The target was a DUF6292 domain-containing protein from Pseudonocardiaceae.

Target sequence: MTDTLVDDYDTHSRGLRAYVASVAGRLGIGMESCCLDTSRPSQAYIALDERLDQFPGRDLALLWDEGSGWIAALDGHGDDDMVIVSRLYGDVMPDPATVARFVTSLNEMAG

Starting antibody Fv, numbered sequentially along each chain: VH: QVQLVQSGAEVKKPGASVKVSCKAFGYTFTSYLIHWVRQAPGQGLEWVGWIIPSDGSANYAQKFQGRVTMTRDTSISTAYMELSRLRSDDTAVYYCARRDNFDLALDIWGQGTMVTVSS VL: DIQMTQSPSSVSASVGDRVTIACRASESIVKNLNWYQQRPGKAPQLLIYAASTLESGVPSRFSGSGSGTDFTLTINSLQPEDFATYYCQQTWSISTTFGGGTKLEIK

Backbone model:
Amino acid sequence: MTDTLVDDYDTHSRGLRAYVASVAGRLGIGMESCCLDTSRPSQAYIALDERLDQFPGRDLALLWDEGSGWIAALDGHGDDDMVIVSRLYGDVMPDPATVARFVTSLNEMAG
Amino acid sequence: QVQLVQSGAEVKKPGASVKVSCKAFGYTFTSYLIHWVRQAPGQGLEWVGWIIPSDGSANYAQKFQGRVTMTRDTSISTAYMELSRLRSDDTAVYYCARRDNFDLALDIWGQGTMVTVSS
Amino acid sequence: DIQMTQSPSSVSASVGDRVTIACRASESIVKNLNWYQQRPGKAPQLLIYAASTLESGVPSRFSGSGSGTDFTLTINSLQPEDFATYYCQQTWSISTTFGGGTKLEIK
């Protein structure tokens, strides 16, 4: 679907929720672990169940931003301690399977 | 104006340790990750690891696990890489590089520190 | 782990030539690929991030393309300062890796 229809707010909001639900479902995560902000610019947050082996004291999260797509970040202690560990380049809304593979690949060991 | 300045060349014997420093200028040190990358003579670039200067936690390449330690001193805007139990094949130029927060690429590199390991 | 293979290992070319350098990832990394230039005796410098986006200040004769596993760096109208070694880097995993490098030599 490549049409150029002008999205309205309700259609955009509904589409974003469905997309985030698909990504979370691929990761085995319920929507109770997700936060969405469907205003413009839209954002989403998914709290991941697993931590990176290298940073066992920090929670891992996915963040989505309408302008820049998905990033993986360490959620820290304190108000502004988010640390970006990787970014998924390419489409802003890639297939949920691609996002899931991005997450599982983050903790790959060298060698 | 933004730059990373590394400590001078080192000559070490096998089995020793080396600690290379990397001082940041012209930007807020704790706001950017620092990577360490080495290059053996005539060879390509090899990633060693990165450190989060704000809290000191680090991620190392598997090859260096157990031999490398990355630290920092935020009071003097300086990152360190220490490599222990040196072997001759650790002879290389060691670079520090700043990782940009938006493009996540290494945008500022230090001048490099030659570490020579010979008996 | 993600292996990055560059080809060719070296290439000879003349000023004004078009040169293409390849980088292949062992698994799909989407567009998580950077290109660096290293002039003799110097530290590497970032050229391209996200497979195709030029870093600020990089001449437009440089371009990057590709997605998934196959990527290329193209230099149109080669200049004397372009004789250097070029490296790709994957940023898909947090344990990033570099390709083996491609040395561009003057013919």

All structures and binding outcomes here were predictions, and none was checked by experiment.

Trial 1 made the replacement VL S93A in CDR-L3, where serine had only grazed target S105, L106 and E108. Predicted affinity stayed about the same, and the starting design remained the parent, the design on which the next trial was built. Alanine just brushed target S105, so the hydroxyl had probably contributed little.

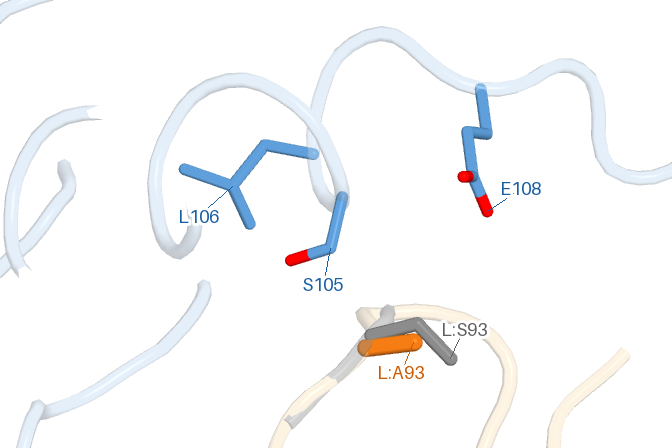
VL S93A beside target S105, L106 and E108, with the old side chain gray, the new one orange and target residues blue. Only one of the repeated predictions is pictured each time, with dashes for its possible hydrogen bonds; the text goes by what most predictions agree on, which may be fewer bonds.

Trial 2 combined VL A50Y and S95R. The alanine had rested against target Y89, and the serine had skimmed target E108. Per the model, the pair probably impaired recognition, and it was dropped. Tyrosine still met target Y89, while arginine found no steady partner. Hydrogen bonds from VL D1 and S28 were lost, suggesting that the added bulk disturbed the fit.

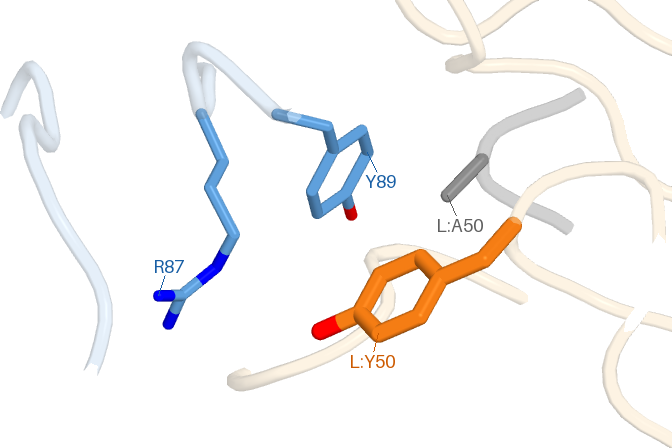
VL A50Y with target R87 and Y89.

Trial 3 paired VH N59L with R99S. The asparagine had hydrogen-bonded to target Q54 and touched F55, and the arginine had bonded to the target I84 backbone. This binder was predicted to bind far more weakly than the parent and was set aside. Leucine kept both neighbors without the side-chain hydrogen bond, and serine made no lasting contact. Losing the two polar links was a plausible cause.

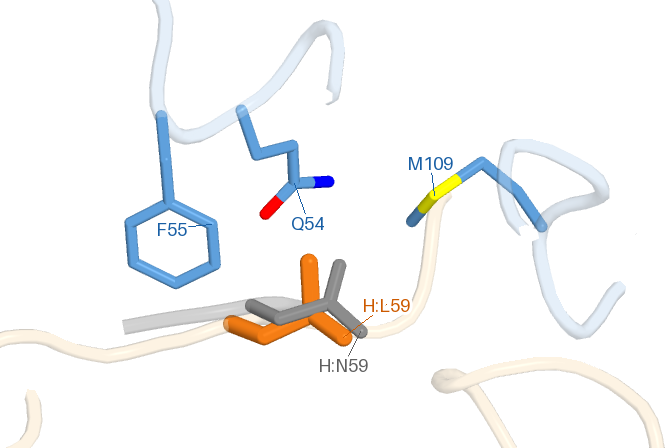
VH N59L with target Q54, F55 and M109.

Trial 4 introduced VH L33Y and VL E27G. The leucine had scarcely reached target V83, and the glutamate had lain near the like-charged target E108. Our model suggested that the pair greatly hindered recognition, so the parent stood. The antibody could not be placed reliably, leaving no contacts to explain the result.

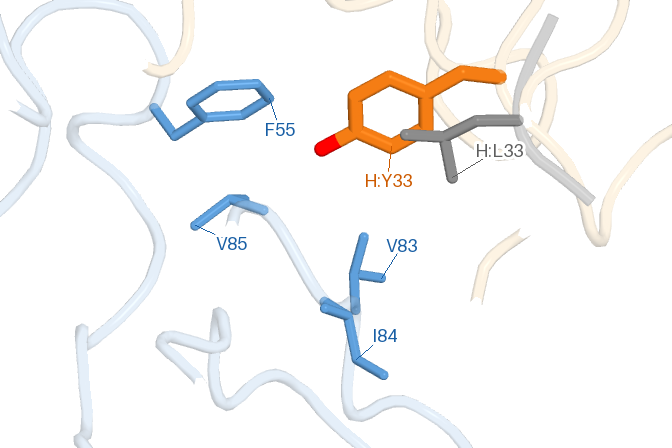
VH L33Y with target F55, V83, I84 and V85.

Trial 5 made VH L33F, again beside target V83, and VH D103T, at a residue whose backbone had bonded to target Y89. Predicted affinity improved, and this design became the parent. Phenylalanine packed against target V83 and V85, while threonine preserved the backbone bond. The ring probably covered these hydrophobic strand residues better, although neither replacement was tested alone.

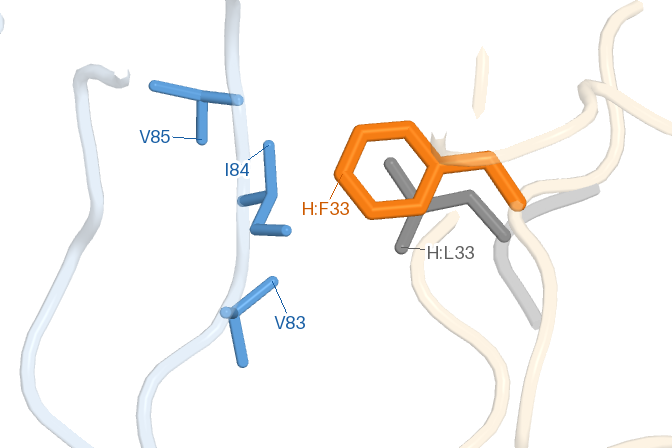
VH L33F with target V83, I84 and V85.

Trial 6 combined VH F102L and VL T91L. The phenylalanine had leaned on target R87 and bonded through its backbone to R87 and Y89; the threonine backbone had bonded to target S86. Per the model, the pair probably enhanced recognition, and both were carried forward. VH L102 kept only the bond to target R87, and VL L91 lightly touched target S86 and Y89. VH L104 gained packing against target I84, but the contacts did not readily explain the improvement.

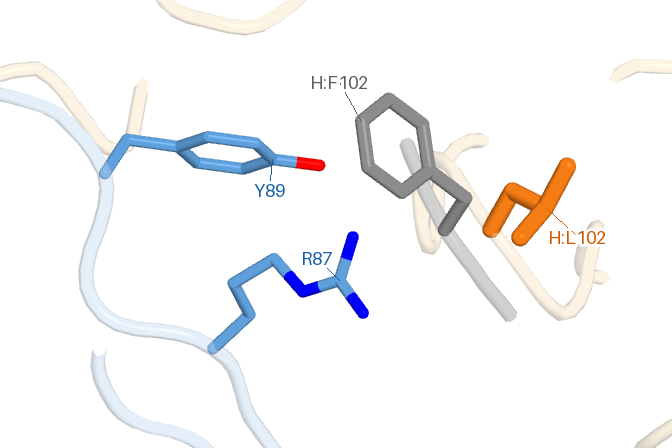
VH F102L with target R87 and Y89.

Trial 7 tested VL I94F in CDR-L3. Isoleucine had nestled among target L52, V85 and L106, sharing a backbone hydrogen bond with L106. This binder was predicted to bind far more weakly than the parent and was discarded. Phenylalanine kept target L52 and V85 and reached Q54 and F55, but lost L106. The ring was probably too bulky to sit where the backbones could pair.

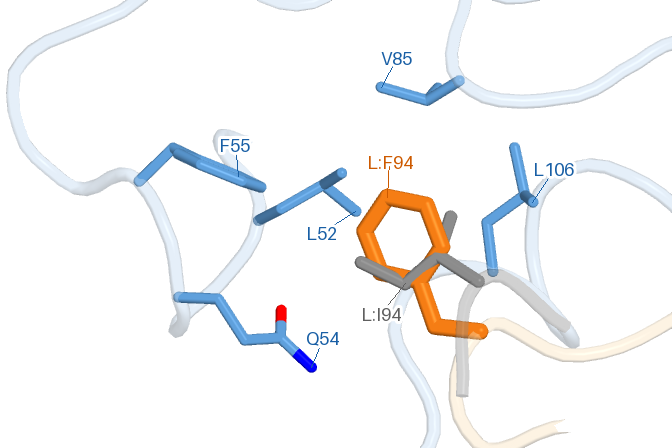
VL I94F with target L52, Q54, F55, V85 and L106.

Trial 8 made VH N59Y in CDR-H2, where asparagine had touched and hydrogen-bonded to target Q54. Our model suggested that the replacement enhanced recognition, and it joined the parent. Tyrosine lay across target L52, Q54 and F55, and the backbone of VH Y60 picked up a bond to target Q54. Broader coverage of this partly hydrophobic loop likely explained the gain.

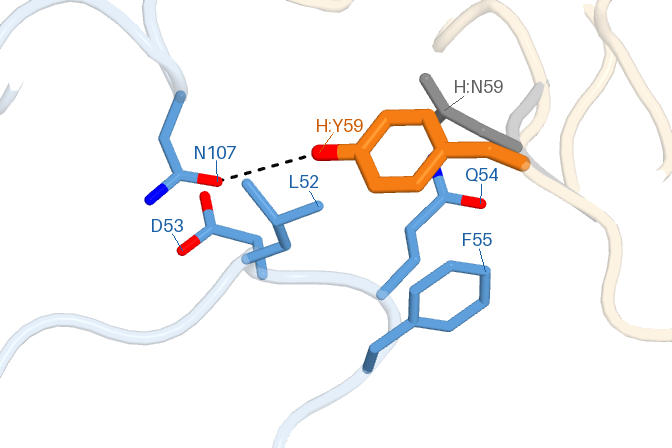
VH N59Y with target L52, D53, Q54, F55 and N107.

Trial 9 paired VH Y59L with R99P, replacing that tyrosine and the arginine bonded to the target I84 backbone. Predicted affinity fell sharply, and the parent was retained. Leucine touched target Q54 and M109 but not L52 or F55, and proline had no steady contact. Reduced loop coverage and proline's inability to donate a hydrogen bond may both have mattered.

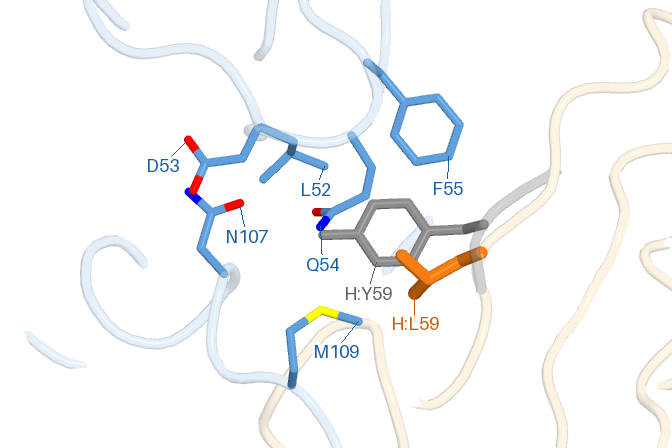
VH Y59L with target L52, Q54, F55 and M109.

Trial 10 introduced VL V30F and W92Y. Both old residues had touched target L88, and the tryptophan had also covered R101, F102 and S105 on a target helix, hydrogen-bonding to S105. Per the model, the pair probably impaired recognition severely, and neither was kept. Phenylalanine added contacts with target T98, R101 and F102. Tyrosine bonded to the helix backbone but lost the packing on target L88 and R101 and the bond to S105. The two rings apparently could not reproduce the original fit, and VH contacts loosened too.

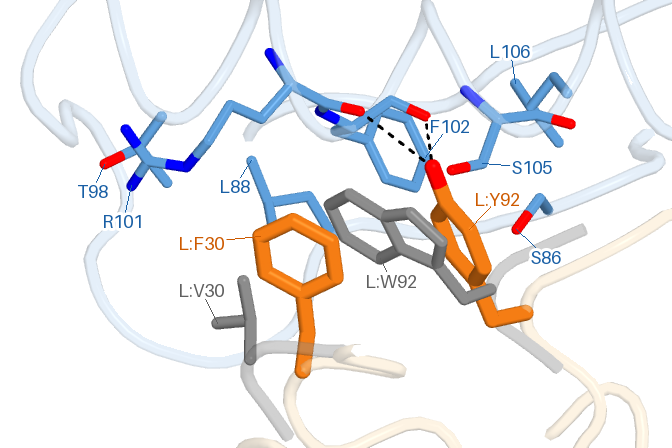
VL W92Y and V30F with target L88, T98, R101, F102 and S105.

Trial 11 combined VL K31V and A50I. Both old residues had met target Y89, and the lysine had also reached G90. This binder was predicted to bind more weakly than the parent, which stayed in place. Both new residues touched target Y89, but the G90 contact disappeared, as did that between VL V30 and target L88. Branched side chains may have fitted poorly against this loop.

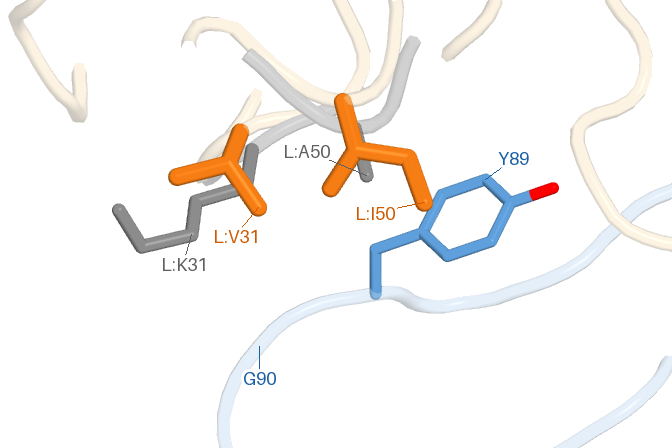
VL K31V and A50I with target Y89 and G90.

Trial 12 made VH S57N and N101I. The serine had touched target F55 and bonded to R58, while the asparagine had grazed target I84. Our model suggested that recognition was essentially unaffected, and the parent was unchanged. VH N57 kept target F55 without the R58 bond, and VH I101 remained marginal. Both positions seemed fairly tolerant, though opposing effects could have cancelled.

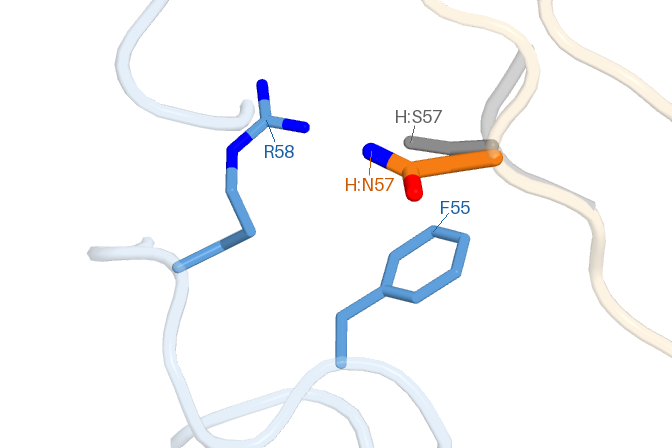
VH S57N with target F55 and R58.

Trial 13 paired VH L104K with VL S28G. The leucine had lain against target I84, S86 and R87, and the serine had bonded to target R101 through both backbone and side chain. Predicted affinity dropped steeply, and the pair was rejected. No dependable binding arrangement emerged. Burying a charge against the strand or removing the hydroxyl might have been responsible.

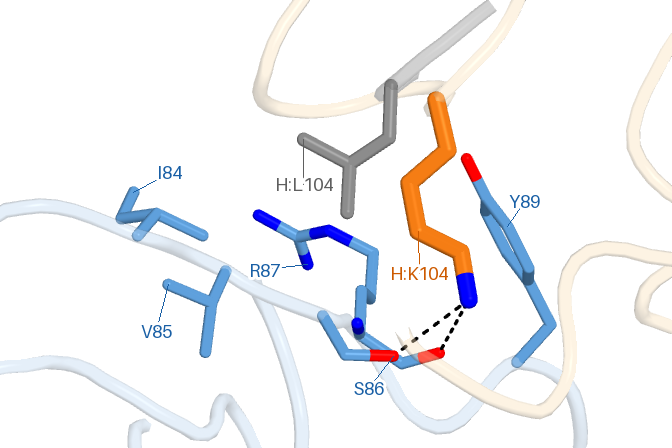
VH L104K with target I84, V85, S86, R87 and Y89.

Trial 14 tested VH Y59G, removing the ring that had covered target L52, Q54 and F55. Per the model, this probably impaired recognition, so tyrosine stayed. Glycine hardly reached target Q54, and the VH Y60 backbone bond vanished. This single replacement supported the inference that the ring's packing was useful.

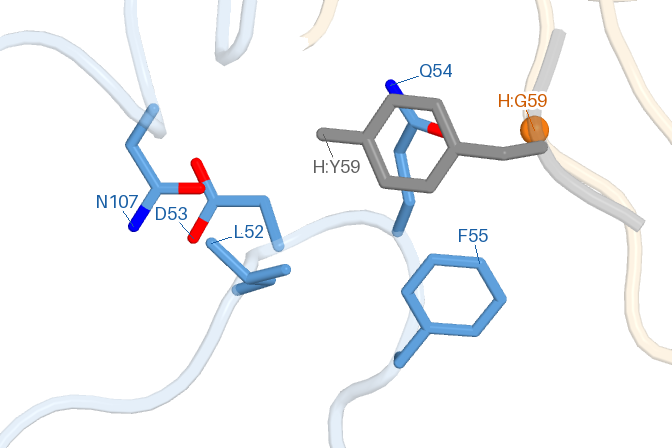
VH Y59G with target L52, D53, Q54, F55 and N107.

Trial 15 made VL N32F in CDR-L1. Asparagine had bonded to the backbone of target R87 and Y89 and packed against Y89. This binder was predicted to bind far more weakly than the parent and was not kept. Its placement was too uncertain to assign contacts. Phenylalanine's side chain could not supply those hydrogen bonds and probably crowded the site.

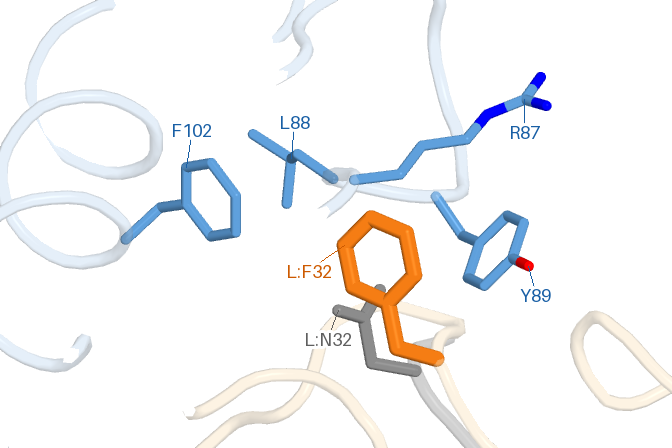
VL N32F laid onto the parent's pose, with target R87, L88, Y89 and F102.

The best design came from trial 8 and carried VH L33F, N59Y, F102L and D103T with VL T91L. It was predicted to bind far better than the starting design, with a confidently modelled interface.

Final sequence: VH: QVQLVQSGAEVKKPGASVKVSCKAFGYTFTSYFIHWVRQAPGQGLEWVGWIIPSDGSAYYAQKFQGRVTMTRDTSISTAYMELSRLRSDDTAVYYCARRDNLTLALDIWGQGTMVTVSS VL: DIQMTQSPSSVSASVGDRVTIACRASESIVKNLNWYQQRPGKAPQLLIYAASTLESGVPSRFSGSGSGTDFTLTINSLQPEDFATYYCQQLWSISTTFGGGTKLEIK

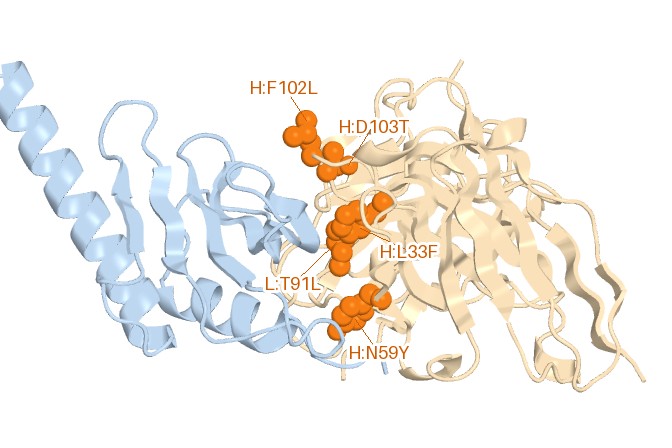
The final complex, with the target pale blue, the binder pale orange and the changed side chains as orange spheres.

Overall, the predictions favored a binder that combined hydrophobic packing with hydrogen bonds to the target backbone. The clearest preferences were tyrosine at VH 59 over target L52, Q54 and F55, a compact isoleucine at VL 94 against target L106, and asparagine at VL 32 for the backbone of target R87 and Y89.

Paired replacements pointed less firmly to phenylalanine at VH 33 and leucine at VH 104 along the target strand, arginine at VH 99 as a donor to its backbone, and tryptophan at VL 92 and serine at VL 28 against the target helix. The predictions disfavored phenylalanine at VL 32 or 94, removal of the VH 59 ring, and the combinations that enlarged VL 50, removed VH R99 or put a charge at VH 104.